User: A lone phenylalanine sits among the loop residues of a site on an Escherichia coli C40 family peptidase. What does a nanobody need in order to fit there?

The target sequence is LLRQKQKKLIMLPSETMIWQPEFTDKTLSRKPGAVHSDHLHNITEVAIHRLEQQLGKPYVWGGTRPDQGFDCSGLVFYAYNKILEAKLPRTANEMYHYRRATIVANNDLRRGDLLFFHIHSREIADHMGVYLGDGQFIESPRTGETIRVSQLAEPFWQDHFLGARRILTEETIL

The starting nanobody is QVQLVETGGGLVQPGGSLRLSCTASGFLSDNSIVTWYRQAPGKQRELVAVIYSSGGSTNYTDSVRGRFTISRDNTKNMVYLQMNSLKPEDTAVYYCNVVGNSSWGQGTQVTVSS

Co-folded model of the target and the binder:
């Protein structure tokens, strides 16, 4: 019987995530699979925590740093790229078409998935955010506004939703 | 794409109750987010209620909180909206959908009038 440890705030880089034997009170199995399952969950929560720490900071075109502010994809670029083997590209549309990210069916959204929208163009993913679960996503919306949590079911977001991508997997994280 | 059919609307007096049903074609996954919206003439479609997963949490717009209850039965591909203590301002065409689905049903008319 494999035992999963209670999740706690976990510091990056990945070597801390890989070598956390203190969360295993007893060694019931040495199978790698149980450790990998906990690792993906822990990494996902680290990324989400990094996003949530940016709530209330300003939208800044081209921004990628907490002391500067963020545009929509800059927020995701900041939160995800230290935990991924390969870096995400910089723009929302490039992330939408990124080959290392899995296409996610609209009825199978999970916490940490990237959500994409077409606000000004029918063909281009020109806005994005990160799904938090329970229909919520975090986003850096536009000039003059701040990073916030939004509801995917609101008609505006429902009407402009383009699709979802999953980049956080066992194969893609450090 | 999921196709949706709304039923159960009708004419009812203030204070009355109705139960709306939403039948989905195909499979509703446990992770699907199912919503009810309404649209009165000349107004924009507004969110009424949402259920986030099978057996999951719910949320409601403030004007219906405490009066309406959303529920789902994925084994039957059904979602329901129990509407109690109906008011004239609840008069609208009601639509259900799965979040992210671009296909809309015809809706079901609810009219609250004496």
């Amino acid at each position: 019987l494999l035992r999963q440890k209670q999740k706690k705030l976990i510091m990056l880089p990945s070597e801390t995530m890989i070598w956390q034997p203190e969360f295993t009170d007893k060694t019931l199995s040495r199978k790698p699979g149980a450790v990998h399952s906990d690792h993906l969950h822990n990494i996902t929560e680290v990324a989400i925590h990094r996003l949530e720490q940016q709530l209330g900071k300003p939208y800044v075109w081209g921004g990628t740093r907490p002391d500067q502010g963020f545009d929509c994809s800059g927020l995701v670029f900041y939160a995800y790229n230290k935990i991924l083997e390969a870096k995400l590209p910089r723009t929302a549309n490039e992330m939408y078409h990124y080959r290392r990210a899995t296409i996610v069916a609209n009825n199978d959204l999970r916490r940490g998935d990237l959500l994409f929208f077409h606000i000004h163009s029918r063909e281009i993913a020109d806005h994005m955010g990160v799904y938090l679960g329970d229909g919520q996503f975090i986003e850096s919306p536009r000039t003059g506004e701040t990073i916030r949590v939004s509801q995917l079911a609101e008609p505006f977001w429902q009407d402009h939703f383009l699709g979802a991508r999953r980049i956080l997997t066992e194969e893609t994280i450090l | 794409q999921v196709q949706l059919v709304e039923t159960g609307g009708g004419l009812v007096q203030p204070g009355g109750s109705l139960r709306l049903s939403c039948t989905a074609s195909g499979f509703l996954s446990d992770n699907s987010i199912v919503t009810w919206y309404r649209q009165a003439p000349g107004k924009q479609r507004e969110l009424v209620a949402v259920i986030y997963s099978s057996g999951g949490s719910t949320n409601y717009t403030d004007s219906v909180r405490g009066r309406f209850t959303i529920s789902r039965d994925n084994t039957k591909n059904m979602v329901y909206l129990q509407m109690n203590s109906l008011k004239p301002e609840d008069t609208a065409v009601y639509y259900c959908n799965v979040v992210g689905n671009s296909s809309w049903g015809q809706g079901t008319q609810v009219t609250v009038s004496s």

Expert: We can compare each mutant with the reference, meaning the best design so far. Every structure and binding outcome here is computed from a modelled interface, not measured. Numbering runs sequentially along each chain, not by an antibody scheme.

User: After Ser57→Glu in the binder's CDR2, does binding go down?

Expert: Yes, predicted binding goes down, so the starting design remains the reference. Serine only grazes target Asp134, while glutamate brings a second negative charge close to it, which probably causes repulsion.

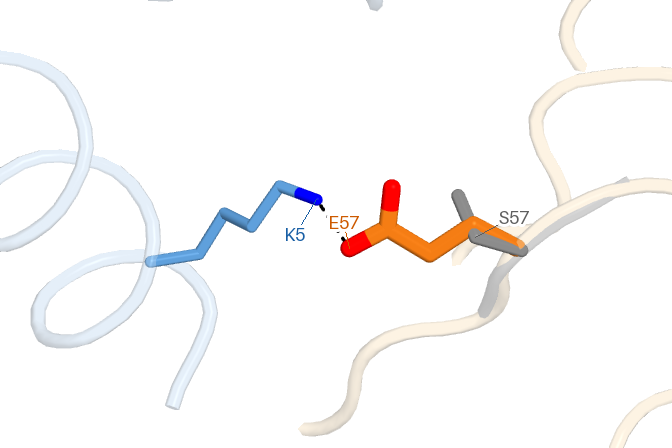
Ser57→Glu with target Lys5, the old binder overlaid on the new pose, showing the old side chain in gray, the new in orange and the target in blue. Dashes in these pictures mark polar contacts in a single prediction; a bond that most other predictions lack is treated as absent in the text.

User: Is Val99→Leu in CDR3 better, worse or the same?

Expert: Better, by prediction, and it becomes the reference. Valine rests against target Leu152 and Ala153. Leucine keeps Leu152, reaches target Phe161 and Asn106, and hydrogen-bonds to the latter through its own backbone. Its extra length seems to suit this largely hydrophobic patch.

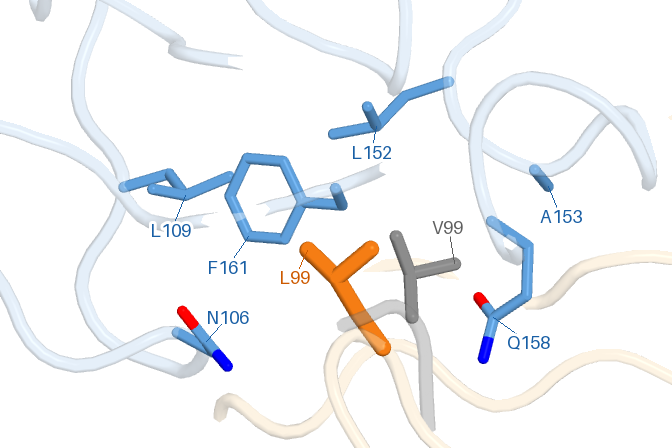
Val99→Leu with target Asn106, Leu152, Ala153 and Phe161.

User: In what direction, if any, do Asn97→Tyr and Gly100→Phe move binding?

Expert: Sharply downward, in the prediction. Both original CDR3 residues lie at the edge of contact with target Gln158. The mutant cannot be placed reliably, so crowding by the two rings is only a guess.

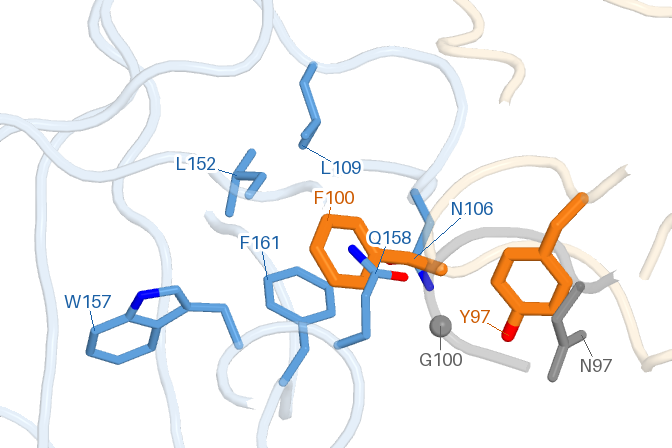
Asn97→Tyr and Gly100→Phe with target Asn106, Gln158 and Phe161.

User: Does binding drop after Ser57→Gly?

Expert: Yes, predicted binding drops greatly. In this reference, binder Ser57 hydrogen-bonds to target Asp134, whereas glycine holds no lasting contact. Binder Tyr37 and Tyr52 also lose hydrogen bonds, suggesting that the hydroxyl steadies more than its own position.

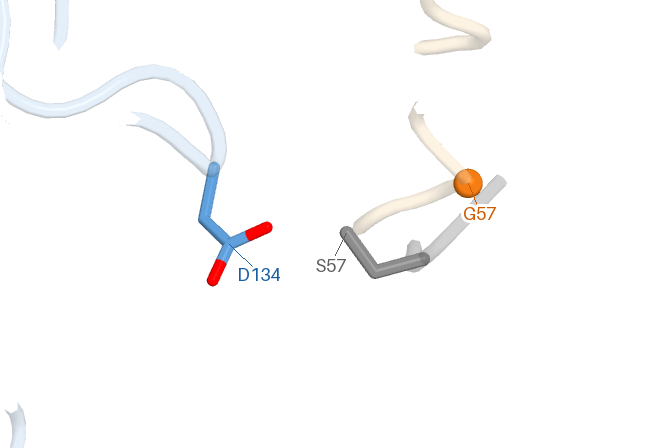
Ser57→Gly with target Asp134.

User: How does Ser57→Glu with Asn97→Val compare with the reference?

Expert: It is predicted to be far worse. Glutamate replaces the hydrogen bond to target Asp134 with a like charge, while position 97 still only skims target Gln158. A new salt bridge from binder Arg45 to target Asp159 apparently cannot compensate.

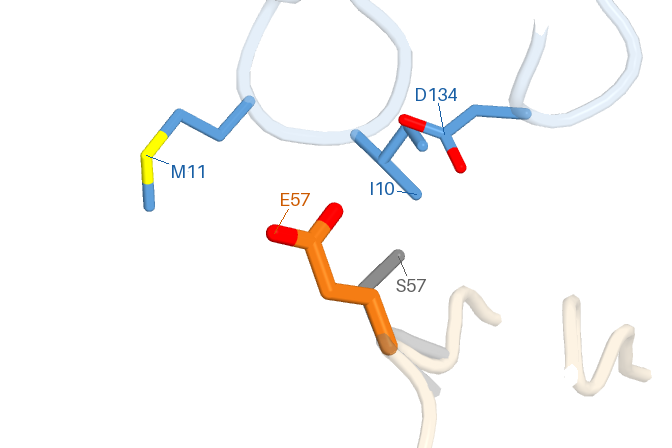
Ser57→Glu with target Ile10, Met11 and Asp134, the old binder overlaid on the new pose.

User: Which way does binding go with Ser29→Pro in CDR1 and Tyr52→Thr in CDR2?

Expert: Upward in the model, and both are carried forward. Proline stays against target Asn107 without serine's hydrogen bond. Threonine still touches target Asp134 but gives up tyrosine's bonds to that residue's backbone and to target Gln151. Although binder Ser57 now nestles against Asp134, the contacts do not readily explain the gain.

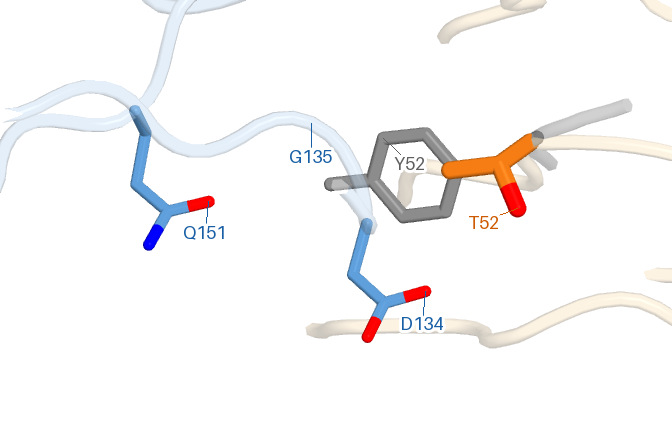
Tyr52→Thr with target Asp134, Gly135 and Gln151.

User: Do Thr35→Val, Asn59→His and Leu99→Ser lower binding?

Expert: Yes, the predicted fall is large. In the reference, Thr35 meets target Ala153, Asn59 brushes target Gln151, and Leu99 lies against target Leu152 and Phe161. No dependable pose emerges for the mutant. Losing leucine's hydrophobic surface is a plausible cause, but it is not isolated.

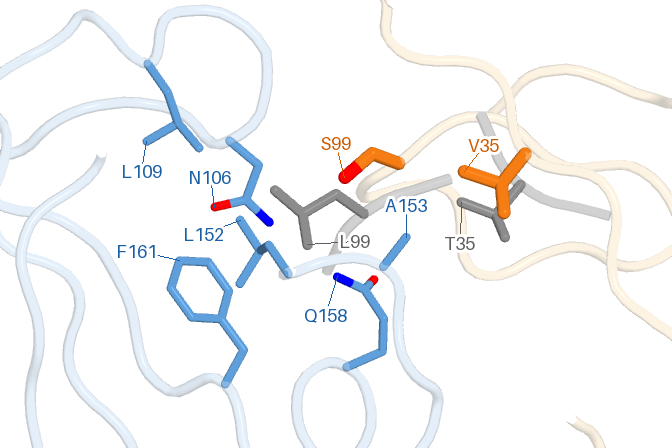
Leu99→Ser and Thr35→Val with target Leu152, Ala153 and Phe161.

User: Is a mutant with Pro29→Leu, Asn31→Tyr and Val50→Tyr better, worse or the same?

Expert: Better, as modelled, and all three enter the reference. In CDR2, valine touches only target Ala153. Tyrosine adds target Asp134, Gly135 and Gln151, hydrogen-bonding to Gln151 and the Asp134 backbone. In CDR1, Tyr31 keeps target Asn107 and adds Pro21, while Leu29 loses steady contact. The pose shifts, bringing binder Val2 onto target Leu12 and binder Phe27 onto target Ile18.

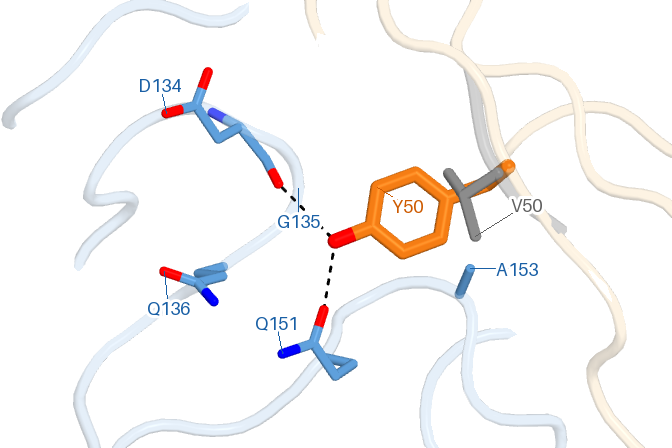
Val50→Tyr with target Asp134, Gly135, Gln151 and Ala153, the old binder overlaid on the new pose.

User: Where do Ser57→Val and Gly100→Val take binding?

Expert: Steeply downward, by prediction. Val57 cannot keep serine's hydrogen bond to target Asp134. Position 100 leaves target Thr16 for Asn106, Leu152 and Phe161, the patch that binder Leu99 occupies in the reference, and the pose shifts. Either change could be responsible.

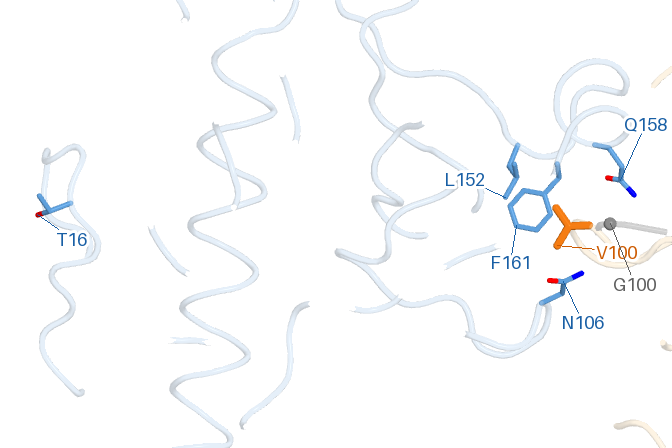
Gly100→Val with target Thr16, Asn106, Leu152 and Phe161.

User: Does binding go down after Tyr50→Val alone?

Expert: Yes, computed binding is far weaker. Valine retains only target Ala153, losing the hydrogen bonds to target Asp134 and Gln151, and the binder shifts. This reversal isolates Tyr50, whose ring probably spans the gap and delivers its hydroxyl to polar partners.

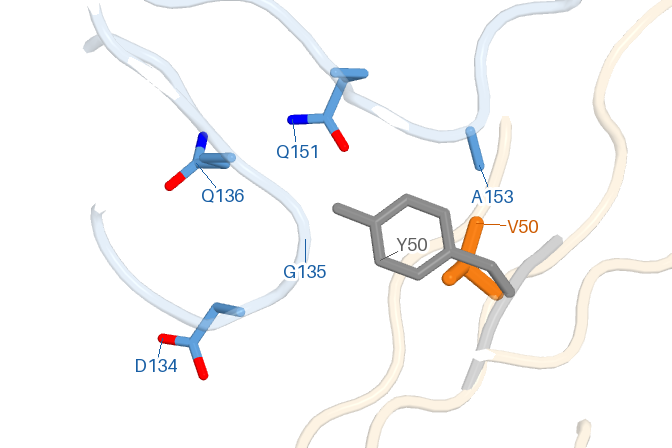
Tyr50→Val with target Asp134, Gly135, Gln151 and Ala153.

User: How does Leu28→Ala with Asn97→Gln rank against the reference?

Expert: About the same in prediction, so neither is kept. Position 28 loses a marginal contact with target Pro21, and position 97 stays at the fringe of target Gln158. The contacts of binder Val2 and Phe27 also disappear, which suggests they contribute little.

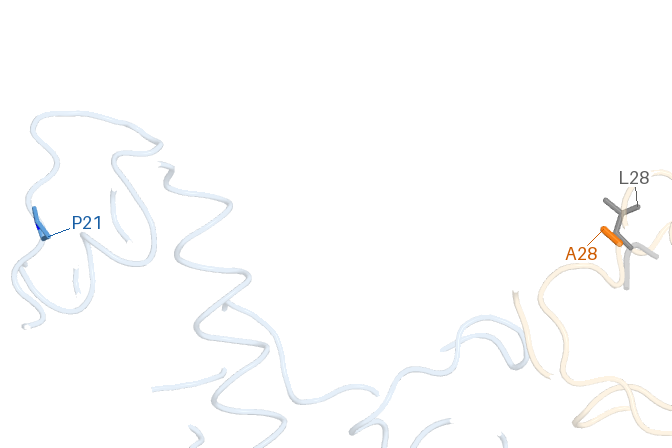
Leu28→Ala with target Pro21.

User: In what direction do Thr35→Leu, Asn97→Gln and Ser102→Gly move binding?

Expert: Far downward, as predicted from the model. Thr35 sits against target Ala153, while the other two scarcely reach target Gln158 and Ser14. The mutant's placement is too uncertain to read contacts from. Since Gln97 is tolerated in the previous mutant, suspicion falls on positions 35 and 102.

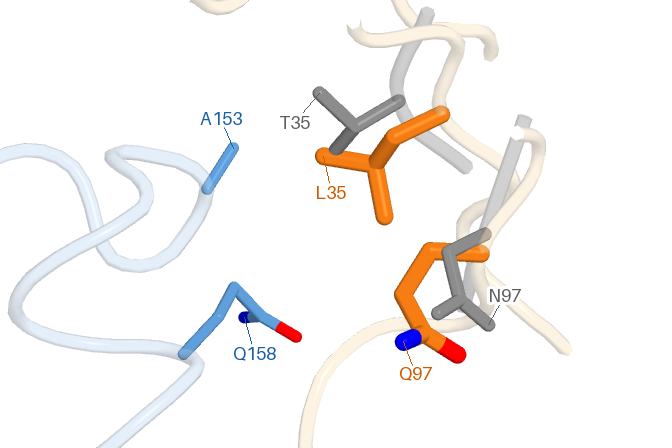
Thr35→Leu and Asn97→Gln with target Ala153 and Gln158.

User: Is binding reduced by Phe27→Thr, Thr35→Met and Val98→Asn?

Expert: Yes, predicted binding is greatly reduced. Position 27 lets go of target Ile18, Met35 touches target Gln158 as well as Ala153, and position 98 keeps its backbone bond to Gln158. These modest changes do not explain so large a loss.

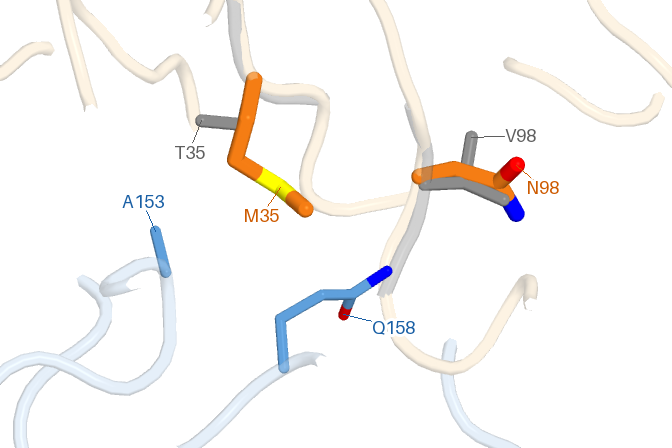
Thr35→Met and Val98→Asn with target Ala153 and Gln158.

User: Is Ser32→Arg with Leu99→Ile better, worse or the same?

Expert: Worse, in the model. Arginine leans on target Asn107, which serine hardly reaches. Isoleucine keeps target Leu152 and Phe161 and adds Ala153, but loses Leu109 and the backbone bond to Asn106 as the pose shifts. Branching nearer the backbone may fit less well, though arginine could share the blame.

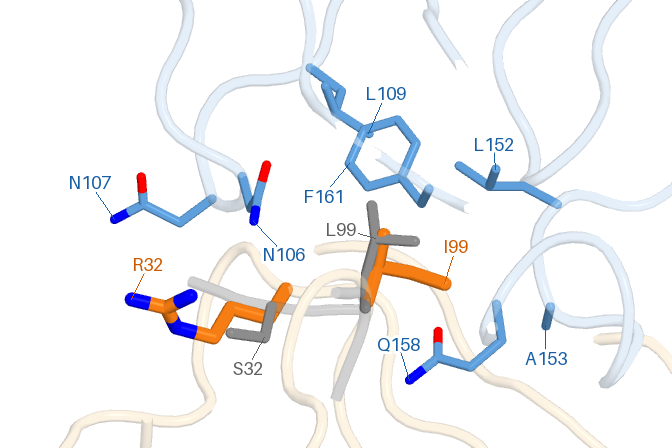
Leu99→Ile and Ser32→Arg with target Asn106, Asn107, Leu109, Leu152 and Phe161.

User: Which way, if any, do Tyr31→Asn and Gly100→His move binding?

Expert: Downward, by prediction. Asn31 keeps target Asn107 but loses Pro21. Histidine trades glycine's backbone bond to target Thr16 for bonds to target Asn106, Gln158 and Phe161, while binder Leu99 loses its own bond to Asn106. The new contacts may come at that neighbour's expense.

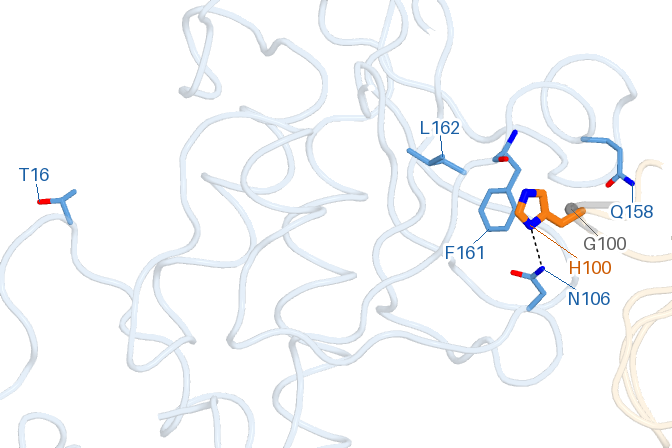
Gly100→His with target Thr16, Asn106, Gln158 and Phe161.

User: After Leu28→Tyr, Tyr50→Leu and Gly100→Tyr, does binding fall?

Expert: Yes, modelled binding falls a long way. Tyr28 finds no steady partner, Leu50 retains only a contact with target Gln151, and position 100 moves from target Thr16 to Asn106, Leu109 and Phe161 in a shifted pose. Losing the hydrogen bonds of binder Tyr50 probably contributes, as it does with valine.

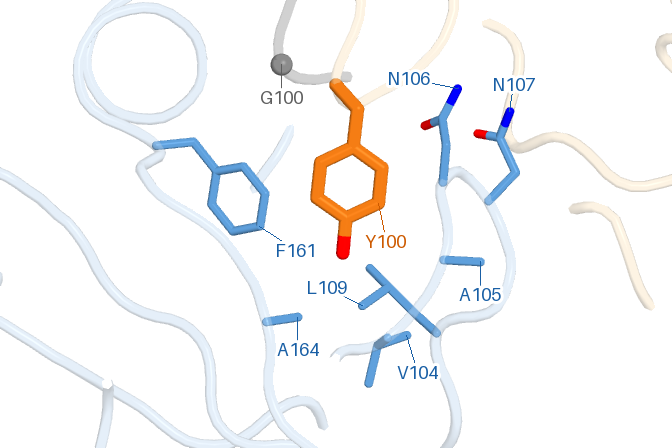
Gly100→Tyr with target Asn106, Leu109 and Phe161.

User: How does Ser57→Asn compare with the reference?

Expert: It is predicted to be about the same, so serine stays. Both side chains touch target Asp134 and hydrogen-bond to it. Set beside glutamate, glycine and valine, this suggests that the position suits a neutral hydrogen-bond donor.

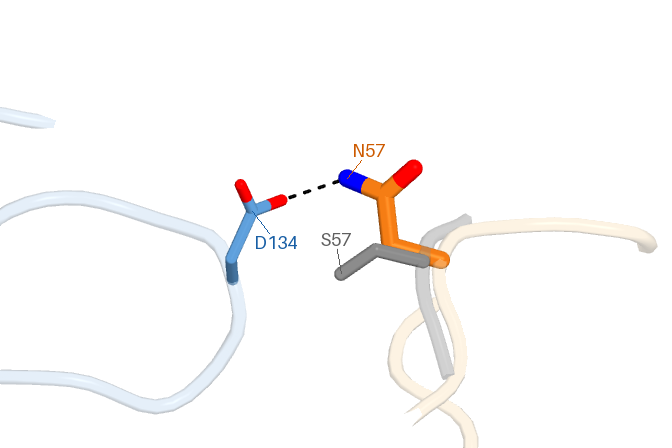
Ser57→Asn with target Asp134.

User: In what direction does Ser32→Trp move binding?

Expert: Neither way, as predicted binding stays roughly level and the reference stands. Serine just grazes target Asn107, while tryptophan covers it along with target Leu12 and Asn106. The pose shifts and binder Phe27 leaves target Ile18. The added contact brings no evident benefit.

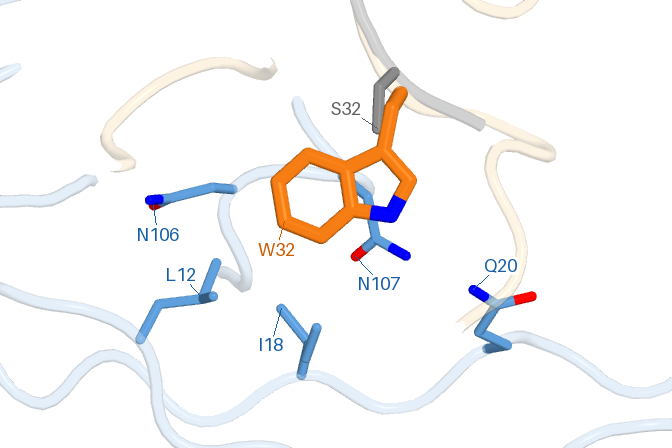
Ser32→Trp with target Leu12, Ile18, Asn106 and Asn107.

User: Which design is best overall?

Expert: The one carrying Ser29→Leu, Asn31→Tyr, Val50→Tyr, Tyr52→Thr and Val99→Leu. It is predicted to bind far better than the start, with a confidently modelled interface.

Its sequence is QVQLVETGGGLVQPGGSLRLSCTASGFLLDYSIVTWYRQAPGKQRELVAYITSSGGSTNYTDSVRGRFTISRDNTKNMVYLQMNSLKPEDTAVYYCNVLGNSSWGQGTQVTVSS

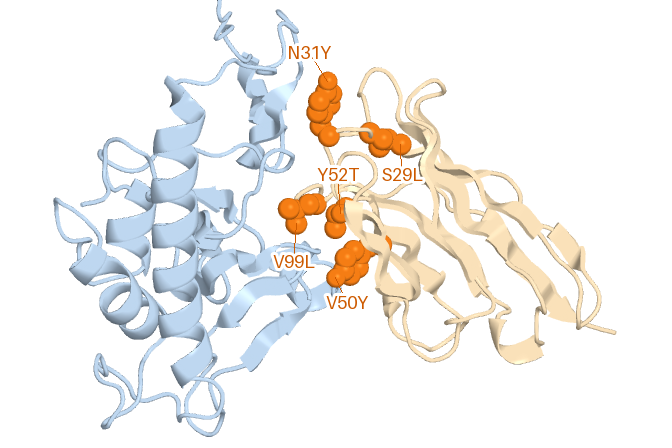
The final complex, with the target pale blue, the binder pale orange and side chains that differ from the start as orange spheres.

User: What does this target want from a binder?

Expert: The predictions favor two anchors. Around target Asp134 and Gln151, they favor tyrosine at binder position 50, for reach and hydrogen bonding, and a neutral donor such as serine or asparagine at 57. At the hydrophobic patch of target Leu109, Leu152 and Phe161, they favor leucine at binder position 99. In support, binder Thr35 and Tyr37 meet target Ala153, and the backbones of binder Val98 and Asn101 bond to target Gln158.

They disfavor a negative charge beside target Asp134, removing the donor at binder position 57, and an aliphatic residue at 50. They also lean toward keeping binder Thr35 and Gly100, since every mutant replacing either fares worse, though always alongside other substitutions. Extra bulk at the rim, as at binder position 32, adds contacts without improving predicted binding.